# Fitting a nanobody to the helical surface of a MazG domain

How does a binder cover a surface that is partly greasy and partly polar? Burying nonpolar groups is generally favorable, but charged side chains and exposed backbone need partners to replace the water they lose. The site here, made of helices and short loops, mixes all of these. It belongs to an Actinomycetes protein containing a putative catalytic core domain of the NTP pyrophosphohydrolase MazG.

The binder is a 126-residue nanobody, with three recognition loops, CDR1 to CDR3, on a supporting framework. Every structure and every verdict on binding is computed, not measured.

Target sequence: MPDPEADWLDEVERLAAGAIARFPRHNEIFHLVSRLAEETGEVAQQVNHLEGMGLKRDRHGEPDVGDLTKEVLDVVRCAVTIAMHYGCVDDLRELTSQKLASYRREGWVN

Starting nanobody: QVQLQESGGGLVQAGGSLRLSCAASGRIIKITYMGWYRQAPGKEREFVATIFDTGLIVYADSVKGRFTISRDNAKNTVYLQMNSLKPEDTAVYYCAAQILTPNPDNPGLIISELYWGQGTQVTVSS

Structure prediction before any mutation:
């Protein structure tokens, strides 16, 4: 980590902030939920493509993990956008820390 | 209900400065972001600046370095300090805020809505 004040969640928040600021009407909460569902479907589509399920090759070309990576990032960004909409990004960090501490006590992670 | 009230607009010569204020009032649980938008005659409303509850700030390229957004959380108020004003900054400036309020039908629940102010005119003469 080259900057101890920056983390990946901060970077995702910055990606989302530009769209929220520029298009506040397009970031209405039900549009955000619909967009999250759409992006989740695109992740599923990429997984099916990579695994050869449903033989979608002729519509999408050759499978590429980079395409999956782009769709996974879009899912994460949409989820963080919803958290920003409700002002709970800091709570998300805290909850993650609490769950890690709990899992360490239970021996599921180191 | 929630209301947004802008103030501070007016007429100023090019190169001058103005400070806009926008105060939110009503039954407010949290303001998750507040920002400024402007609409010049014959043009679409455009983004100017936004400040998020985390402290993250975003500016439009056209105002970067000249405008500064800031917030007084105790007063639920956002400010826009506009320096080095140009005739092309002439517009009606609107405040917008994403606000969490109690659900009137079920007060243990919340509603998140985008609110807009009525606008304040800024005119920059050459």
């Amino acid at each position: 980590m080259p900057d101890p004040e920056a983390d990946w969640l901060d970077e995702v928040e910055r990606l989302a902030a530009g769209a929220i600021a520029r298009f506040p009407r397009h970031n209405e909460i039900f549009h955000l939920v619909s967009r999250l569902a759409e992006e989740t479907g695109e992740v599923a589509q990429q997984v099916n493509h990579l695994e050869g399920m449903g033989l979608k090759r002729d519509r999408h070309g050759e499978p590429d993990v980079g395409d999956l990576t782009k769709e996974v990032l879009d899912v994460v960004r949409c989820a963080v956008t919803i958290a920003m909409h409700y002002g709970c990004v800091d709570d998300l960090r805290e909850l993650t820390s609490q769950k890690l501490a709990s899992y360490r006590r239970e021996g599921w992670v180191n | 209900q929630v209301q947004l009230q802008e103030s501070g607009g007016g007429l100023v010569q090019a190169g001058g400065s103005l400070r806009l204020s926008c105060a939110a009032s009503g039954r407010i649980i949290k303001i998750t972001y507040m920002g400024w938008y402007r609409q010049a005659p014959g043009k679409e409303r455009e983004f100017v600046a936004t400040i998020f509850d985390t402290g993250l700030i975003v500016y439009a390229d056209s105002v970067k370095g000249r405008f500064t957004i800031s917030r007084d959380n105790a007063k639920n108020t956002v400010y826009l300090q506009m320096n080095s004003l140009k005739p092309e900054d002439t517009a009606v400036y609107y405040c917008a805020a994403q606000i969490l309020t109690p659900n009137p039908d079920n007060p243990g629940l919340i509603i998140s809505e985008l609110y807009w102010g009525q606008g304040t005119q800024v005119t920059v003469s050459s």

Numbering runs sequentially along each chain and follows no antibody scheme. Each mutant is built from and compared with the reference, the best design so far, beginning with the starting nanobody. All mutations are in the binder.

## 1. Thr50Val and Val58Trp

Both positions lie in CDR2, where Thr50 touches target Ala21 and Val58 rests against Ala17 and Ala21. Relative to the reference, the pair greatly weakens the predicted association and is dropped.

The model finds no reliable placement for the mutant. Tryptophan may be too bulky so close to the helix, but the two mutations cannot be judged separately.

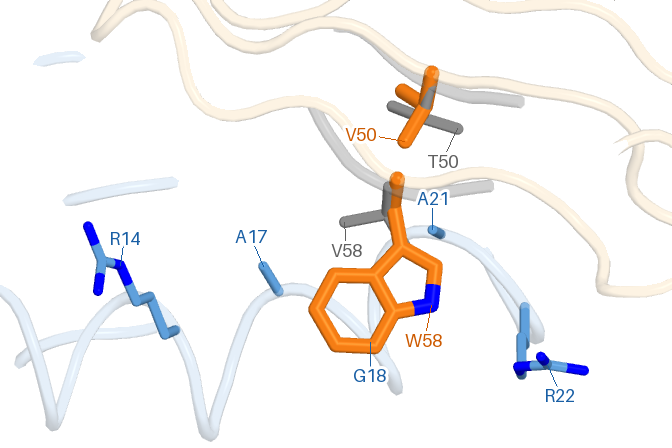
Val58Trp and Thr50Val, with old side chains in gray, new ones in orange, and target Arg14, Ala17, Gly18, Ala21 and Arg22 in blue. Each close-up shows one of several predicted models, with close polar atoms joined by dashes; the discussion ignores those that don't recur across predictions.

## 2. Leu56His and Leu100Trp

Leu56 in CDR2 lies along target Glu13, Arg14 and Ala17, while Leu100 in CDR3 meets target Tyr86. The double mutant loses predicted affinity, so both leucines stay.

Its bound arrangement is uncertain. Histidine is more polar than leucine and tryptophan much larger, and either change could disturb a nonpolar contact.

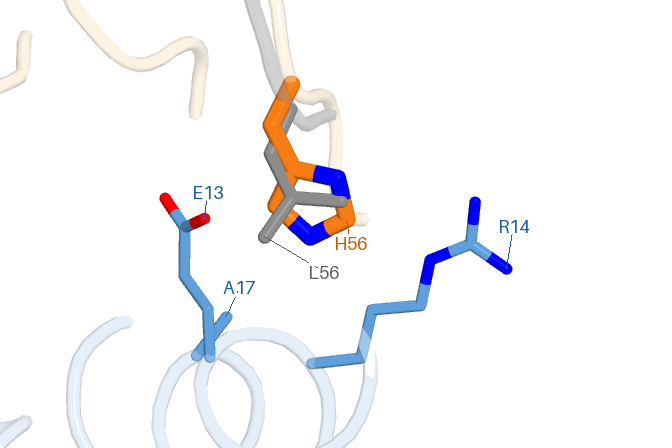
Leu56His laid onto the earlier design's pose, beside target Glu13, Arg14 and Ala17.

## 3. Phe52Tyr

Phe52 in CDR2 covers a hydrophobic patch formed by target Ala17, Ile20 and Met84. If Phe52Tyr goes ahead, the mutant is expected to roughly match the reference, which therefore stands.

Tyrosine keeps Ala17 and Met84 but leaves Ile20. Binder Phe47, Thr50 and Leu56 lose some packing, while Thr32 and Ser112 gain hydrogen bonds to the target backbone. These shifts may cancel, with the retained ring still covering much of the patch.

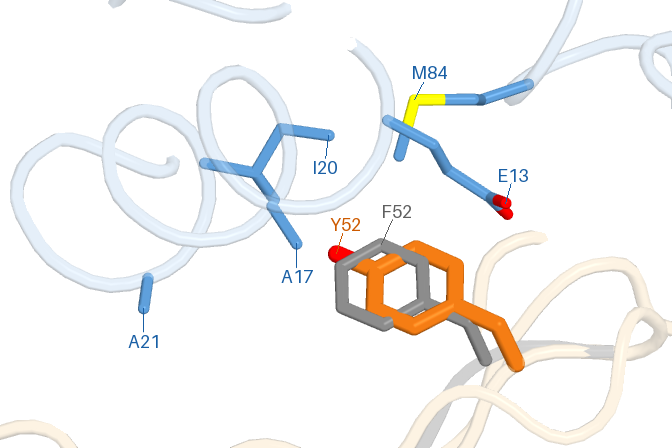
Phe52Tyr with target Glu13, Ala17, Ile20, Ala21 and Met84.

## 4. Phe52Leu

Leucine replaces the same ring over target Ala17, Ile20 and Met84. In this model, Phe52Leu appears to leave the nanobody far worse at binding, and phenylalanine stays.

No dependable complex emerges, so there are no new contacts to read. Since leucine is also hydrophobic, the ring's size or flat shape probably matters.

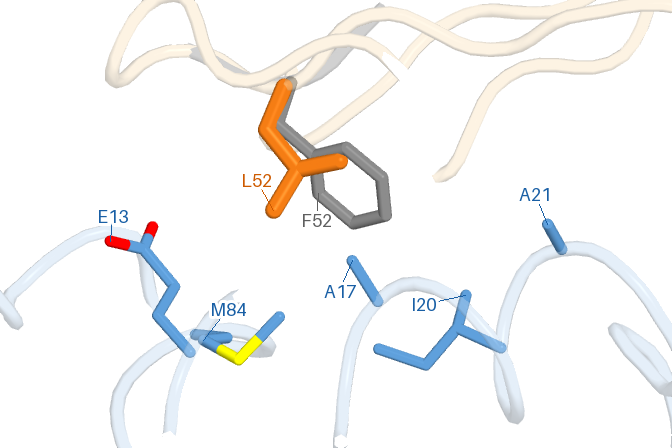
Phe52Leu with target Glu13, Ala17, Ile20, Ala21 and Met84.

## 5. Gln98Arg

Gln98 in CDR3 sits against target His85. Incorporating Gln98Arg is predicted to boost affinity, and this mutant becomes the reference.

Arginine keeps the His85 contact, forms a salt bridge with target Glu28 and hydrogen-bonds to the backbone of target Pro24. Its length and positive charge likely let it engage partners that glutamine cannot, outweighing the lost contact between binder Trp116 and Pro24.

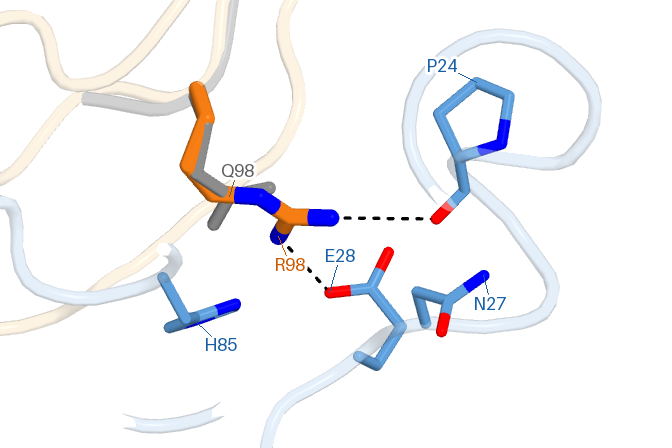
Gln98Arg with target Pro24, Asn27, Glu28 and His85.

## 6. Ser112Lys

Ser112 in CDR3 hydrogen-bonds to target His85. Compared with the reference, Ser112Lys weakens the modeled association and is set aside.

Lysine lies against target Ile29, His85 and Tyr86 but lacks that bond. Binder Thr32 also loses its bond to the His85 backbone, and binder Arg98 and Ile110 lose touch with His85 and Tyr86, respectively. The long side chain seems to unsettle its neighbors.

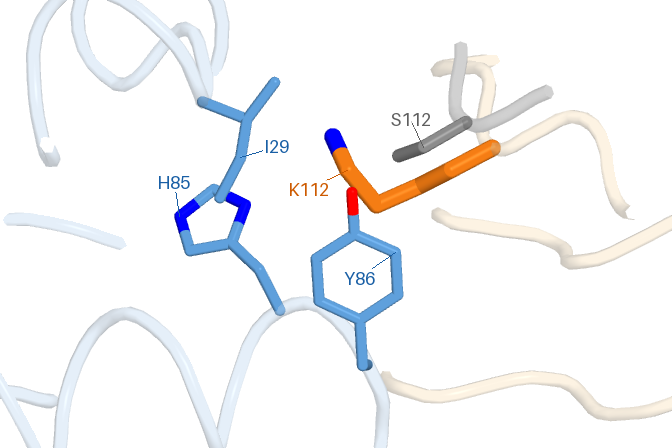
Ser112Lys with target Ile29, His85 and Tyr86.

## 7. Phe52Ser

A small, polar serine replaces the CDR2 ring that contacts target Ala17, Ile20 and Met84. The Phe52Ser mutant loses a great deal of computed affinity and is discarded.

The model cannot place it with confidence. Serine presumably offers too little nonpolar surface to cover the patch.

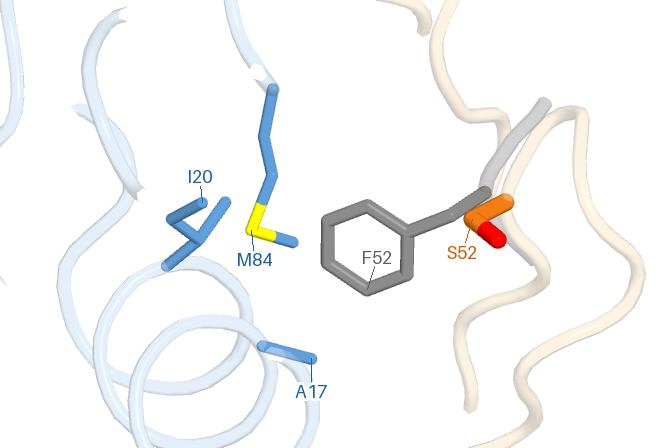
Phe52Ser with target Ala17, Ile20 and Met84.

## 8. Phe52Ile

Branched, nonpolar isoleucine takes the ring's place against target Ala17, Ile20 and Met84. If this mutation is made, the reference is predicted to remain the better binder, so Phe52 is retained.

Isoleucine reaches Ala17 and Met84 but not Ile20. Binder Leu56 leaves target Ala17, and hydrogen bonds around target His85 rearrange. Tyrosine also gives up Ile20, at no evident cost, so the missing ring is the likelier cause. The contacts do not explain why isoleucine costs less than leucine.

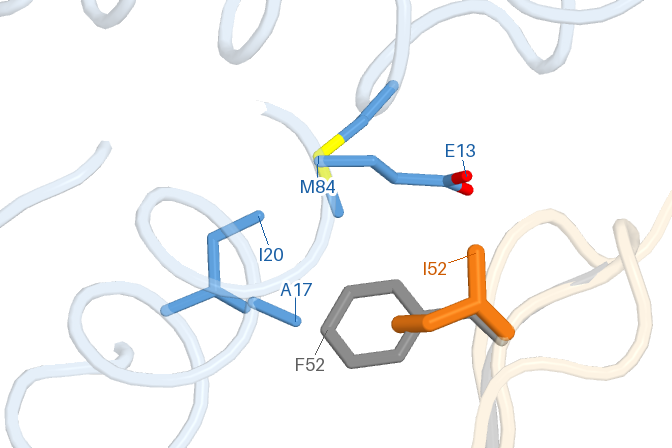
Phe52Ile with target Glu13, Ala17, Ile20 and Met84.

## 9. Lys30Asn and Asp53Asn

Lys30 in CDR1 and Asp53 in CDR2 both touch target Gly87, and the lysine hydrogen-bonds to its backbone. In this model, the pair appears to improve binding, and both mutations enter the reference.

Asn30 only grazes target Tyr86 and Gly87, while Asn53 now bonds to the Gly87 backbone. Binder Arg98 adds a bond to the backbone of target Asn27. Unlike aspartate, asparagine can donate a hydrogen bond to a carbonyl, which may help, but neither mutation can be credited alone.

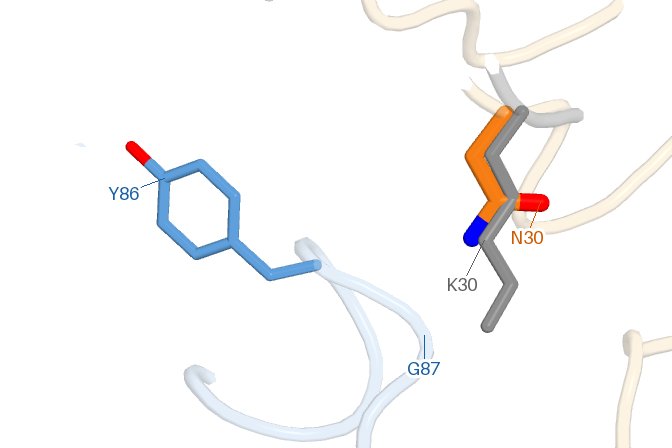
Lys30Asn with target Tyr86 and Gly87.

## 10. Asn53Phe and Arg98Gln

Asn53 in CDR2 bonds to the backbone of target Gly87. Arg98 in CDR3 pairs with target Glu28, touches His85 and bonds to the backbones of Pro24 and Asn27. Incorporating both mutations is expected to reduce affinity sharply, and neither is kept.

Phe53 scarcely reaches Gly87. Gln98 bonds to His85 but lacks the salt bridge and backbone bonds. Mutant 5 suggests that losing arginine explains some of the drop, though phenylalanine's share is unknown.

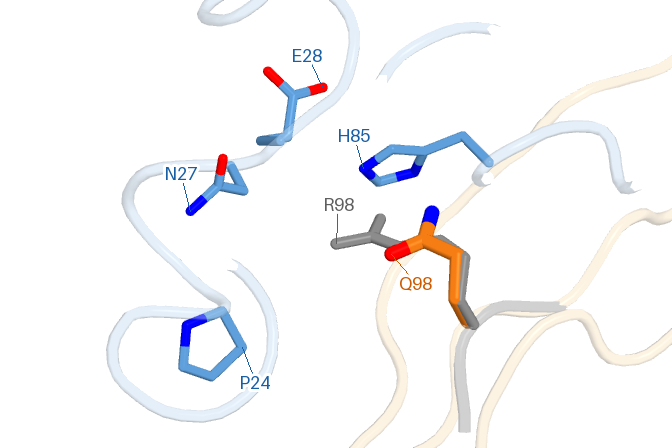
Arg98Gln with target Pro24, Asn27, Glu28 and His85.

## 11. Arg98Thr

This mutation changes only the arginine that engages target Pro24, Asn27, Glu28 and His85. Relative to the reference, Arg98Thr greatly weakens the computed association, so arginine stays.

Threonine merely brushes Asn27 and His85, probably because it lacks the necessary reach and charge. The effects extend to CDR2, where Thr50 leaves target Ala21 and Asn53 leaves target Gly87.

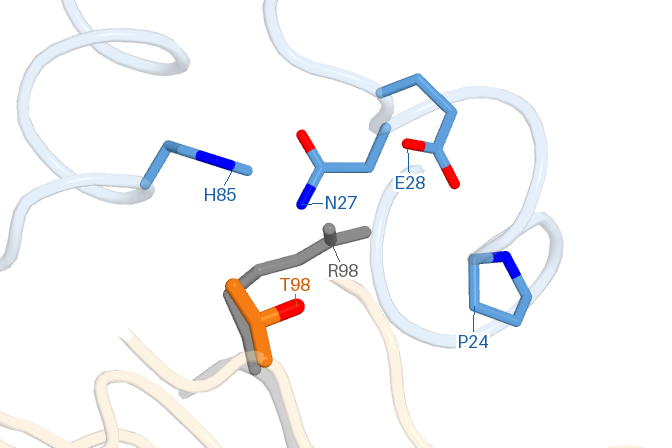
Arg98Thr with target Pro24, Asn27, Glu28 and His85.

## 12. Leu114Ile

Leu114 in CDR3 rests on target Pro24 and Arg25. The Leu114Ile mutant suffers a large loss of predicted affinity and is not carried forward.

Isoleucine keeps Pro24 but loses Arg25. Despite added packing elsewhere, binder Arg98 loses its bonds to the target backbone, and binder Ser112 its bond to target His85. Moving the side chain's branch closer to the backbone may shift CDR3 enough to misalign these bonds.

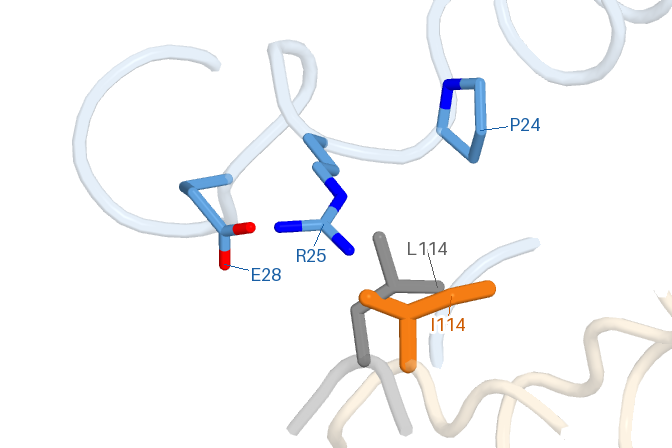
Leu114Ile with target Pro24, Arg25 and Glu28.

## 13. Val58Lys

Val58 in CDR2 contacts target Ala17 and Ala21. Should Val58Lys go ahead, the reference is expected to be by far the better binder, so valine remains.

The mutant has no trustworthy modeled placement. A long, charged side chain probably fits poorly against alanines, especially with target Arg14 and Arg22 nearby. A need for a compact nonpolar residue would also fit mutant 1.

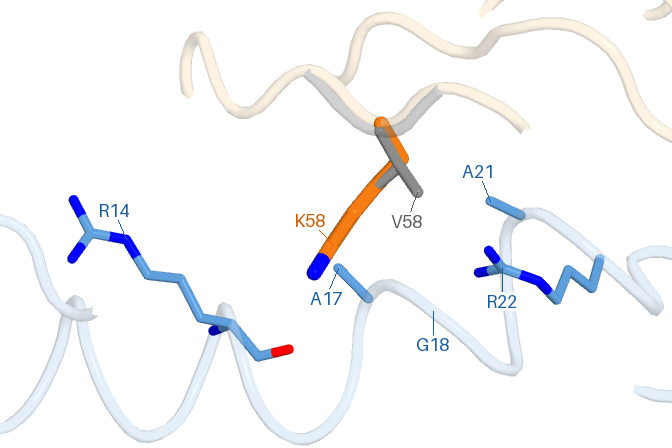
Val58Lys laid onto the earlier design's pose, beside target Arg14, Ala17, Gly18, Ala21 and Arg22.

## 14. Asn30Arg

Asn30 in CDR1 makes only glancing contact with target Tyr86 and Gly87. In this model, Asn30Arg appears to leave the nanobody better at binding, and the mutant becomes the reference.

Arginine settles against Gly87 and hydrogen-bonds to the backbones of Tyr86 and Gly87. A target helix ends here, and such ends typically expose carbonyl oxygens, which likely suit a long, positively charged donor.

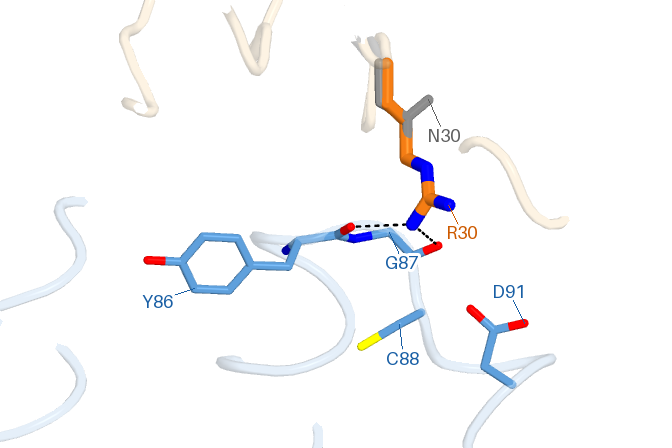
Asn30Arg with target Tyr86, Gly87, Cys88 and Asp91.

## 15. Glu113Lys

Glu113 in CDR3 has no persistent contact with the target. Incorporating Glu113Lys is predicted to leave affinity about the same, and the reference keeps glutamate.

Lysine finds no lasting partner either, which probably explains why reversing the charge matters so little.

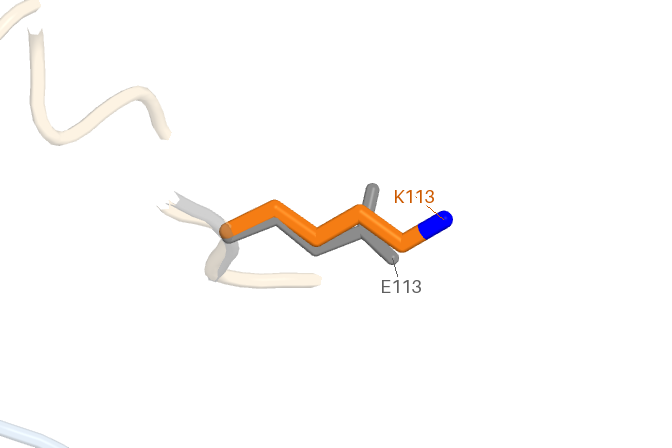
Glu113Lys, with no target residue close enough to be drawn.

## 16. Ser112Ile

Isoleucine replaces the CDR3 serine that hydrogen-bonds to target His85. Against the reference, Ser112Ile greatly weakens the predicted association, and serine is retained.

Isoleucine touches target Ile29, His85 and Tyr86 without making that bond. Binder Tyr33 gains contact with His85 but loses its hydrogen bond to target Asn27. As with lysine, extra packing seems a poor trade for the polar contacts displaced.

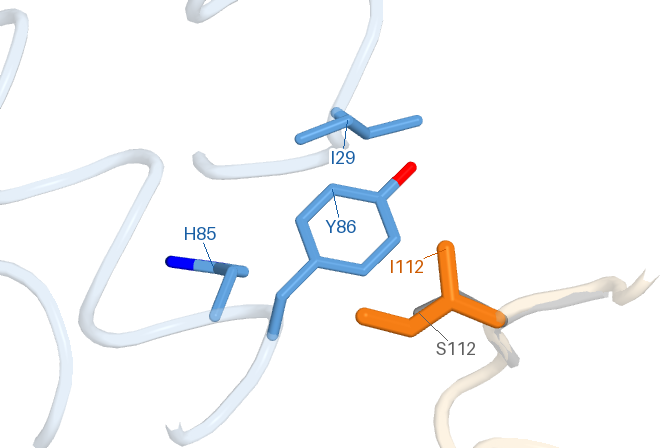
Ser112Ile with target Ile29, His85 and Tyr86.

## What this target wants from a binder

The best design overall is mutant 14, which is predicted to bind far better than the start and has a confidently modeled interface. It carries Lys30Arg (by way of asparagine), Asp53Asn and Gln98Arg.

Final nanobody: QVQLQESGGGLVQAGGSLRLSCAASGRIIRITYMGWYRQAPGKEREFVATIFNTGLIVYADSVKGRFTISRDNAKNTVYLQMNSLKPEDTAVYYCAARILTPNPDNPGLIISELYWGQGTQVTVSS

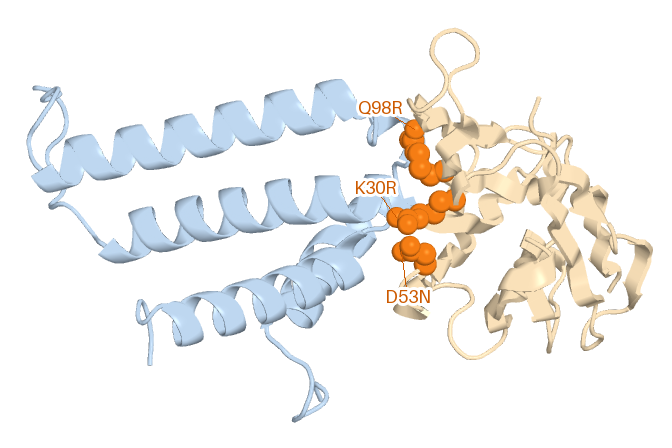
The whole final complex, with the target in pale blue, the binder in pale orange and side chains that differ from the start as orange spheres.

The predictions favor close nonpolar packing bordered by well-placed hydrogen bonds. Binder position 52 does best with an aromatic ring over target Ala17 and Met84. Compact valine at 58 suits the target's alanines, and leucine at 114 suits target Pro24 and Arg25. Binder Thr50, Leu56 and Leu100 add packing, although none is mutated alone.

Among the polar contacts, the predictions favor arginine at 98 for target Glu28 and the nearby backbone, arginine at 30 for the backbone of target Tyr86 and Gly87, and a small serine at 112 for target His85. Asparagine at 53 fits this pattern, though its contribution is not isolated. Binder Thr32, Tyr33 and Thr54, with framework Tyr37 and Phe47, complete the modeled interface but remain untested.

The predictions disfavor removing the ring at 52, placing lysine and perhaps other large residues at 58, trading arginine at 98 for a shorter neutral residue, enlarging 112, and even swapping leucine for isoleucine at 114.